# Reshaping a minibinder against a discoidin domain

The target was a discoidin domain-containing protein from Actinomycetes, possibly a single domain of a larger chain. Its binding site comprised two strand segments and the loops beside them.

Target sequence: MAANAVDGDANTYWESTDNAFPQTFTLDLGSSTAVGKLVMLLPPSTSWGARTQTLSVLDSTDGSSYSTLVPSATYSFDPNTGNTATITLPAGTTTRYLQLTFTANSAWPAGQLSELQAYAP

Starting 67-residue minibinder: QLRVRVTGSNGSADVDLFIDPSVDDVSSVERFDDDDDDDDQDVEVRYRRNPATGLFQLSIRFVRRAR

Folding the sequences together gives this model.
């Protein structure tokens, strides 16, 4: 049986600079890619109590000029249901760059992500 | 070959994946470079494709570097 040494990975996360909203997390897919939805995750531990994060999703083909893809909305993260939130992208979304712009968090003065998942349409 | 770059306000990582028609599950890990040296974080990028449907999932996960 392989030893499982992934303890602690569930608690690893990215955090933007405190008290400096708006803050961005940018994903460059390397090429124009069809994407149907995004799933955001925070650590599933109950020490990561329920919170909301307010953010928008922007897209870009060149990494410099961004358009709003999903308008700012408030997303709920609940550790009792896995601390996940899903963003459904508009049909036909094809882009190289996706940028999450965080503007608020109910529990901490920064944007927070443990994992970001992107799915084909 | 696909390069995925992750950039936050406080750091970034470039992760290269080799993806061709025969690959349906591949991952790579690179160090997340930020200005805060005491935090040993890496970024794992994983590409999975359902071979029956051809639909992909890309996962960008922050992980603690093991040793």
């Amino acid at each position: 049986m392989a030893a499982n040494a992934v303890d602690g990975d569930a608690n690893t996360y990215w955090e933007s600079t405190d008290n400096a909203f708006p803050q961005t997390f940018t994903l460059d897919l390397g090429s124009s890619t069809a994407v149907g939805k995004l799933v955001m995750l925070l650590p599933p531990s109950t020490s990561w109590g329920a919170r909301t994060q307010t953010l928008s999703v922007l897209d870009s083909t060149d990494g410099s000029s961004y358009s709003t893809l999903v308008p700012s909305a408030t997303y709920s993260f609940d550790p009792n249901t896995g601390n996940t939130a899903t963003i459904t992208l508009p049909a036909g979304t094809t882009t190289r760059y996706l940028q999450l712009t965080f503007t608020a968090n109910s529990a901490w003065p920064a944007g927070q992500l443990s994992e970001l998942q992107a799915y084909a349409p | 070959q696909l390069r995925v770059r992750v950039t936050g306000s406080n750091g970034s990582a470039d992760v290269d994946l080799f993806i061709d028609p025969s690959v349906d599950d591949v991952s790579s890990v690179e160090r997340f470079d930020d200005d805060d040296d005491d935090d040993d974080q890496d970024v794992e990028v994983r590409y999975r494709r359902n071979p029956a449907t051809g639909l992909f999932q890309l996962s960008i996960r922050f992980v603690r570097r093991a040793r």

The binder's first strand paired with the target's backbone around Thr26, and its fifth strand paired around Leu116 and Ala118. All structures and binding changes were computed predictions, not measurements. Each design added substitutions to the template, the best binder up to that point.

## Design 1: R3K, F32Y, R61K

Binder Arg3 grazed target Asp28, while binder Phe32 and Arg61 rested against target Trp14 and Glu115, respectively. Compared with the template, R3K, F32Y and R61K produced roughly equivalent predicted binding.

Both lysines kept the arginines' contacts, and the tyrosine added a hydrogen bond to target Trp14. These conservative substitutions probably preserved the local chemistry. The template stayed unchanged.

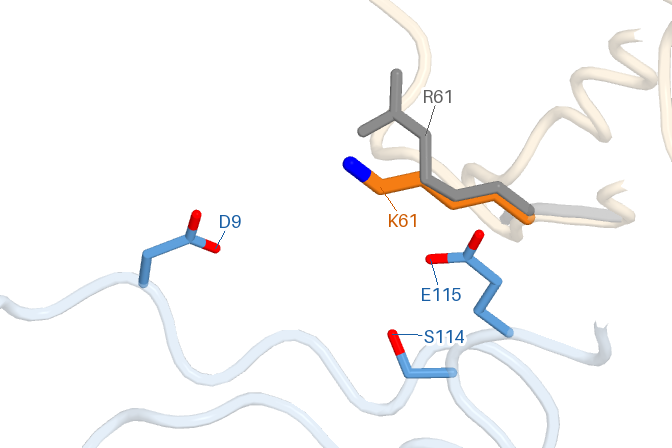
R61K near target Asp9, Ser114 and Glu115, with the old side chain gray, the new one orange and target residues blue. Throughout, dashed lines are the polar contacts of just the one model drawn; the description keeps to bonds found in a majority of the models.

## Design 2: F56M, F62S, V63Y

Binder Phe56 lay against target Thr33, Tyr119 and Ala120, and binder Phe62 against target Tyr13, Trp14 and Phe25. Binder Val63 skimmed target Thr12. The prediction was that F56M, F62S and V63Y greatly weakened binding.

The binder could not be placed reliably. Losing both phenylalanines plausibly removed much of its hydrophobic contact, since serine in particular cannot fill the space of a ring.

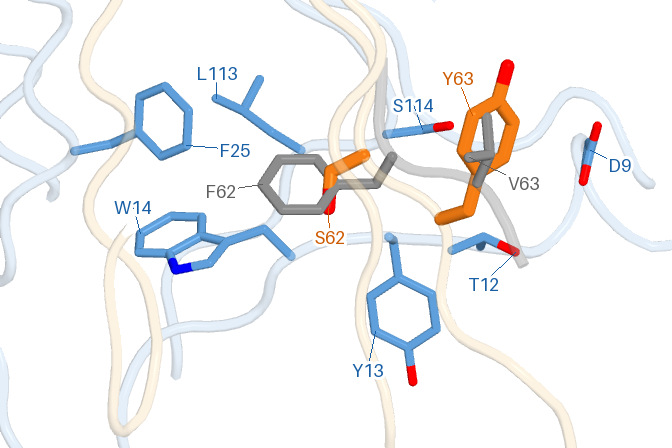
F62S and V63Y overlaid on the template's pose, near target Thr12, Tyr13, Trp14 and Phe25.

## Design 3: D36H

Binder Asp36 sat in an acidic loop without lasting target contact. The D36H variant was expected to bind on par with the template.

Histidine found no steady partner either, which likely explained the indifference. Binder Arg3 gained a backbone hydrogen bond with target Gly30, but the substitution was not kept.

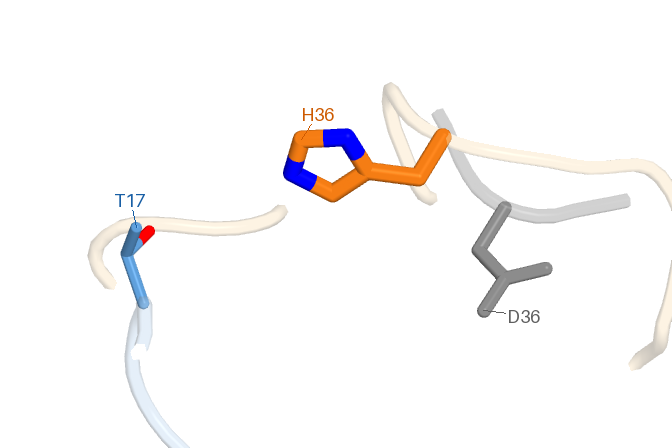
D36H, shown with target Thr17.

## Design 4: V6M, T7N, F62Y

Binder Val6 touched target Phe25, binder Thr7 paired with the backbone of target Thr26, and binder Phe62 met the target's aromatic cluster of Tyr13, Trp14 and Phe25. The binder with V6M, T7N and F62Y was a much weaker predicted hit than the template.

Methionine and tyrosine retained the packing, but backbone bonds to target Thr26 and Ser114 disappeared, as did binder Asn10's bond to target Trp14. Ill-fitting side chains may have displaced both binding strands.

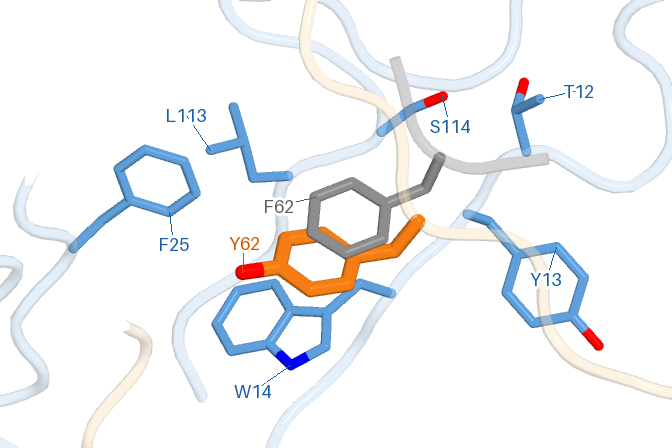
F62Y beside target Tyr13, Trp14, Phe25 and Ser114.

## Design 5: R5N, Q57N, F62V

Binder Arg5 paired with target Asp28, binder Gln57 hydrogen-bonded to target Tyr119, and binder Phe62 occupied the aromatic cluster. R5N, Q57N and F62V yielded a looser predicted binder.

The bonds to target Asp28 and Tyr119 were lost. Valine gained contact with target Thr12 but missed target Phe25, suggesting that the shorter side chains lacked reach.

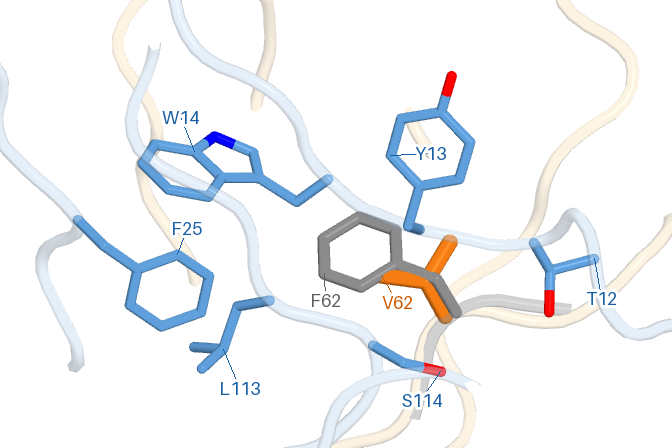
F62V with target Thr12, Tyr13, Trp14 and Phe25.

## Design 6: S59A, I60V, F62Q

Along the fifth strand, binder Ser59 hydrogen-bonded to target Glu115, binder Ile60 touched target Leu27, and binder Phe62 met the aromatic cluster. The S59A, I60V and F62Q variant showed sharply reduced predicted binding.

No dependable bound arrangement emerged. Removing a hydroxyl, trimming a hydrophobic side chain and replacing a ring with a polar amide probably undermined this strand's grip.

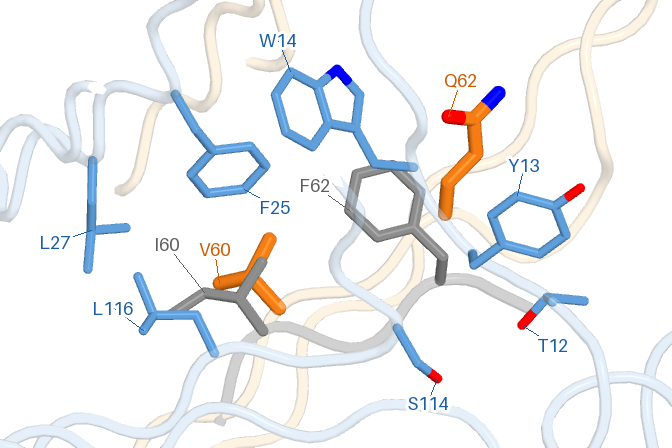
F62Q and I60V near target Tyr13, Trp14, Phe25 and Leu27.

## Design 7: T7Y, G8H, R61K

Binder Thr7 paired with target Thr26, binder Gly8 lightly touched target Trp14 and Phe25, and binder Arg61 lay against target Glu115. Relative to the template, T7Y, G8H and R61K produced far looser modelled binding.

Tyrosine kept the backbone pairing and lysine kept the packing. Histidine hydrogen-bonded to target Trp14 and pressed against it, but binder Asn10 and Phe32 lost their contacts with that residue. The added bulk may have crowded out existing partners.

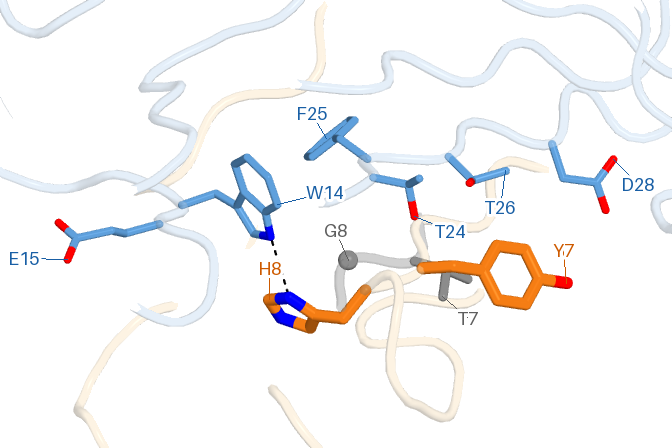
T7Y and G8H beside target Trp14, Phe25 and Thr26.

## Design 8: L2V, S9Q, Q57W

Binder Leu2 brushed target Leu29, binder Ser9 hydrogen-bonded to target Gln23 and Thr24, and binder Gln57 bonded to target Tyr119. The prediction was that L2V, S9Q and Q57W weakened binding severely.

Valine remained peripheral, while the new glutamine leaned on target Gln23 and the tryptophan on target Gln117 and Tyr119. The old hydrogen bonds were gone, and extra packing apparently could not replace them.

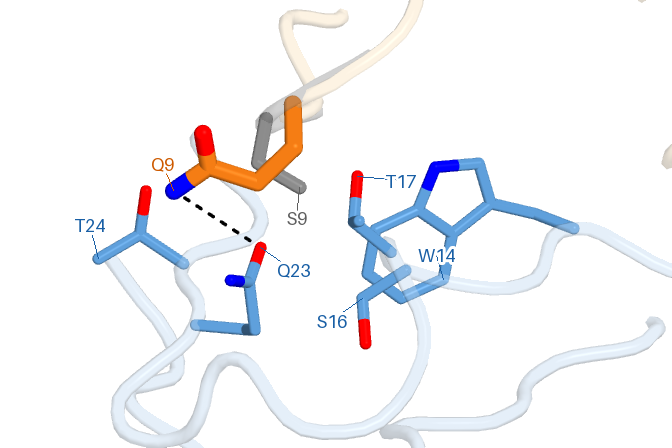
S9Q near target Thr17, Gln23 and Thr24.

## Design 9: V4R, F56T, I60K

Binder Val4 grazed target Leu27, binder Ile60 packed against that leucine, and binder Phe56 covered target Thr33, Tyr119 and Ala120. The V4R, F56T and I60K variant was expected to bind far more weakly than the template.

Its position on the target was uncertain. Burying charges beside a leucine is costly, so the arginine and lysine were plausible causes, as was the lost ring.

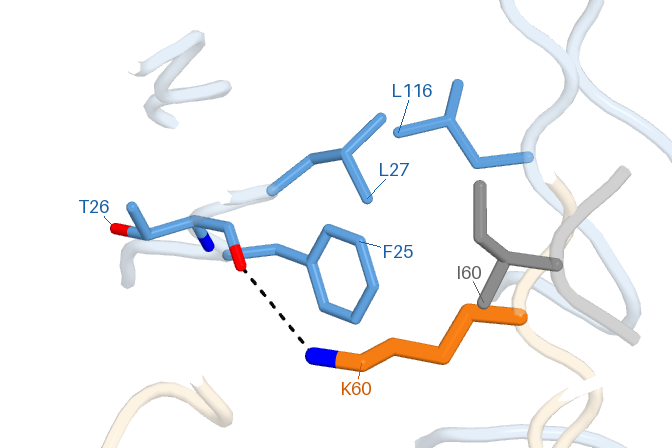
I60K with target Phe25, Leu27 and Leu116.

## Design 10: T7R, G8V, Q41D

Binder Thr7 paired with target Thr26, binder Gly8 made only glancing contacts, and binder Gln41 bonded to the backbone of target Tyr13. The binder with T7R, G8V and Q41D was predicted to be a hit comparable to the template.

Arginine preserved the pairing and valine packed against target Trp14 and Phe25, while aspartate lost the bond to target Tyr13. Gain and loss may have cancelled. The starting binder remained the template.

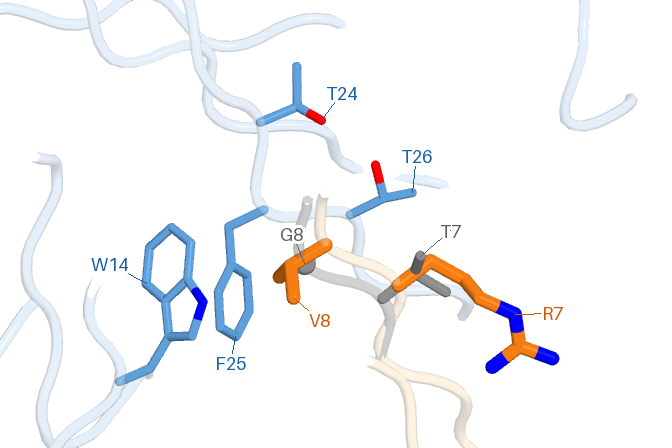
T7R and G8V beside target Trp14, Phe25 and Thr26.

## Design 11: V4I, G8A, F56W

Binder Val4 and Gly8 scarcely reached the target, whereas binder Phe56 sat against target Thr33, Tyr119 and Ala120. V4I, G8A and F56W yielded a tighter predicted binder, which became the template.

Isoleucine reached target Leu29, alanine met target Trp14, and tryptophan extended the old ring's contacts to target Val35 and Ala118. Binder Ser9 also gained hydrogen bonds to target Thr24. Modest enlargements probably filled spare room, although no single substitution could be credited.

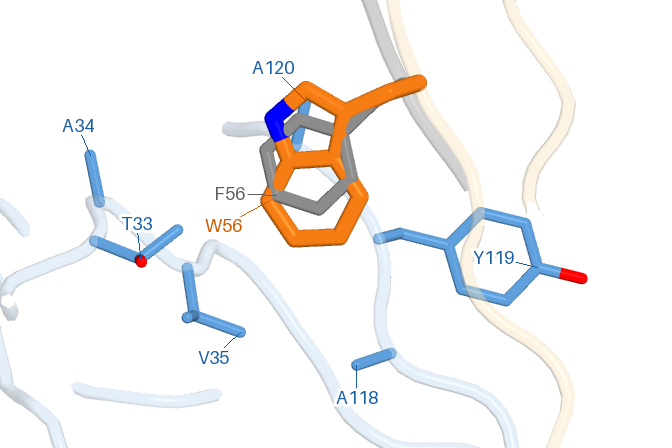
F56W among target Thr33, Val35, Ala118, Tyr119 and Ala120.

## Design 12: V6G, Q41T, F62Y

Binder Val6 touched target Phe25, binder Gln41 engaged target Thr12 and Tyr13, and binder Phe62 lay in the aromatic cluster. The V6G, Q41T and F62Y variant showed greatly reduced computed binding.

Neither glycine nor tyrosine packed against target Phe25, and threonine had no stable contact. Uncovering that ring likely hurt, and glycine's flexibility may also have loosened the first strand.

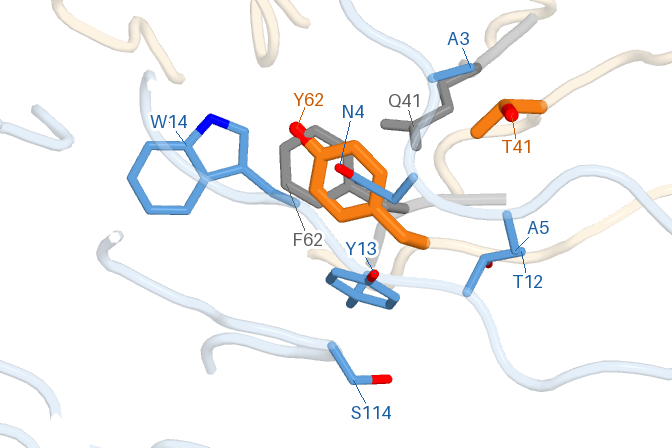
F62Y and Q41T near target Thr12, Tyr13, Trp14 and Ser114.

## Design 13: R64E

Binder Arg64 used its backbone to hydrogen-bond to target Asp9. Compared with the template, R64E produced about equivalent predicted binding and was not kept.

Glutamate retained that bond, perhaps explaining the tolerance of a reversed charge. It added packing against target Thr12 but sat near the like-charged target Asp9, while binder Trp56 lost contact with target Val35.

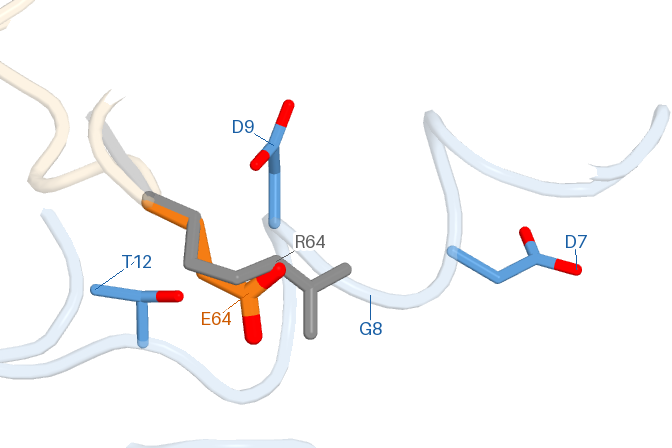
R64E with target Asp7, Gly8, Asp9 and Thr12.

## Design 14: N10D

Binder Asn10, in the loop after the first strand, hydrogen-bonded to target Trp14 and the backbone of target Glu15. The prediction was that N10D strengthened binding, and it was carried forward.

Aspartate switched partners, packing against target Ser16, Thr17 and Gln23 and hydrogen-bonding to the latter two. A carboxylate accepts hydrogen bonds well, which probably suited the hydroxyl and backbone of target Thr17. Other contacts shifted too, including a new salt bridge between binder Arg3 and target Asp28.

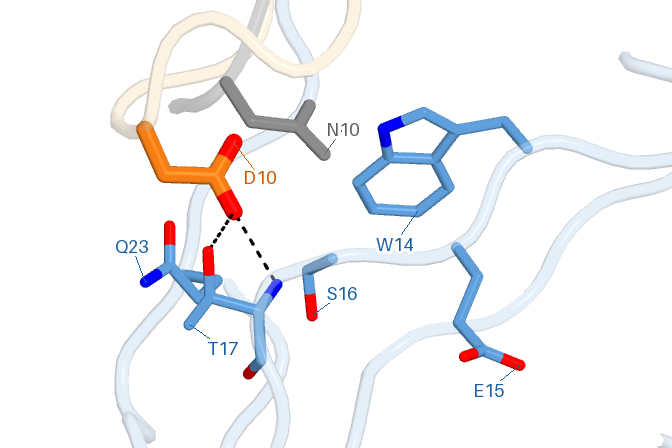
N10D beside target Trp14, Glu15, Ser16, Thr17 and Gln23.

## Design 15: A13L, D36H, R67Q

Binder Ala13, on the second strand, just reached target Trp14, while binder Asp36 and Arg67 had no regular target partners. The A13L, D36H and R67Q variant was expected to bind more strongly than the template, and replaced it.

Leucine packed against target Trp14 and Phe25, histidine only brushed target Tyr13, and glutamine stayed unengaged. Binder Val6 also gained contact with target Leu27. Leucine's coverage of the aromatic rings seemed the likeliest explanation, but it was never tested alone.

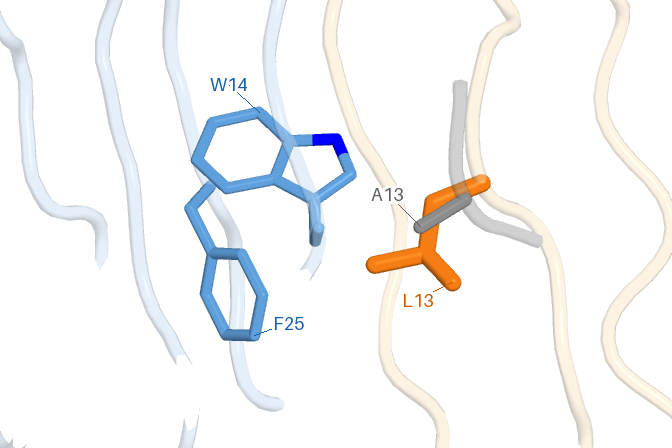
A13L with target Trp14 and Phe25.

## Design 16: R5V, Q41H, R64E

Binder Arg5 paired with target Asp28, and binder Gln41 hydrogen-bonded to target Thr12 and Tyr13. Binder Arg64 now paired with target Ala10 and touched target Thr12. The binder with R5V, Q41H and R64E was a weaker predicted hit than the template.

Valine kept its backbone pairing, but histidine lost the glutamine's bonds, and glutamate left target Ala10 and lay near the acidic target Asp7. A looser hold on this target loop was a plausible cause, though R64E alone had been tolerated in an earlier template.

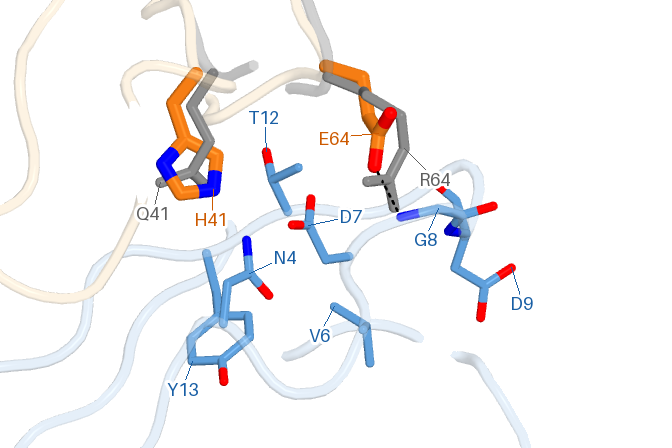
R64E and Q41H near target Asp7, Gly8, Thr12 and Tyr13.

## Design 17: T7R, D10N, V63S

Binder Thr7 paired with target Thr26, binder Asp10 engaged target Ser16, Thr17 and Gln23, and the backbone of binder Val63 bonded to target Thr12. Applied to the template, T7R, D10N and V63S yielded a looser predicted binder.

Arginine maintained the pairing, but asparagine kept only a hydrogen bond to target Thr17, and serine lost the bond to target Thr12. Reversing N10D probably contributed, although the other substitutions may have shared the cost.

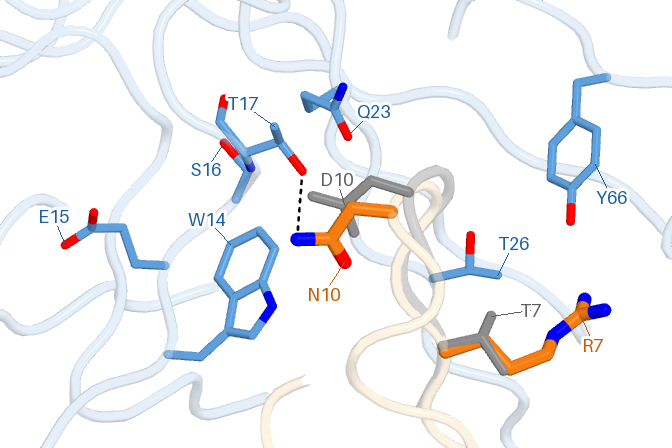
D10N and T7R with target Ser16, Thr17, Gln23 and Thr26.

## The resulting binder and its target's preferences

Design 15 was the best overall, with far stronger predicted binding than the start and a confidently modelled interface. It carried V4I, G8A, N10D, A13L, D36H, F56W and R67Q.

Final sequence: QLRIRVTASDGSLDVDLFIDPSVDDVSSVERFDDDHDDDDQDVEVRYRRNPATGLWQLSIRFVRRAQ

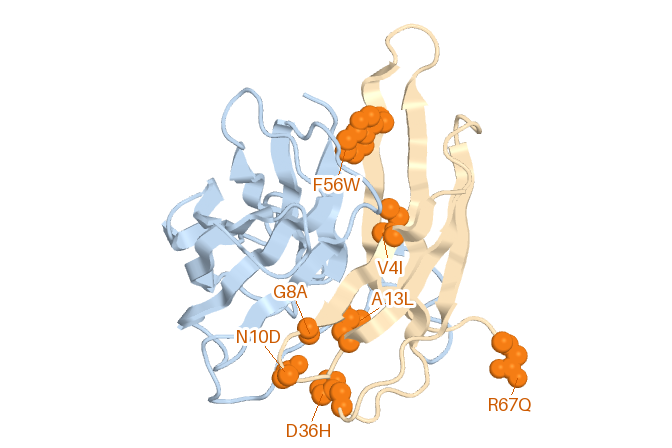
The final complex, with the target pale blue, the binder pale orange and side chains that differ from the start as orange spheres.

The predictions favored a binder that paired its first and fifth strands with the target's backbone and covered the neighboring hydrophobic surface. Binder Phe62, Val6, Ala8 and Leu13 covered the target's aromatic cluster. Binder Ile60 and Ile4 met target Leu27 and Leu29, respectively, and a large aromatic side chain at binder position 56 spanned the patch around target Val35 and Tyr119.

Among polar residues, the predictions favored aspartate at binder position 10, facing target Thr17, which was the only improvement traced to a single substitution. Small, hydrogen-bonding Ser9 in the same binder loop also appeared worth keeping.

The warnings came from combined substitutions and were therefore less specific. Every design that replaced binder Phe62 lost predicted binding, even with tyrosine. The predictions likewise argued against charges at binder positions 4 and 60, loss of the ring at 56, glycine at 6, a side chain as bulky as histidine at 8, and a longer one at 9. They favored filling nearby hydrophobic space while keeping the backbone hydrogen bonds intact.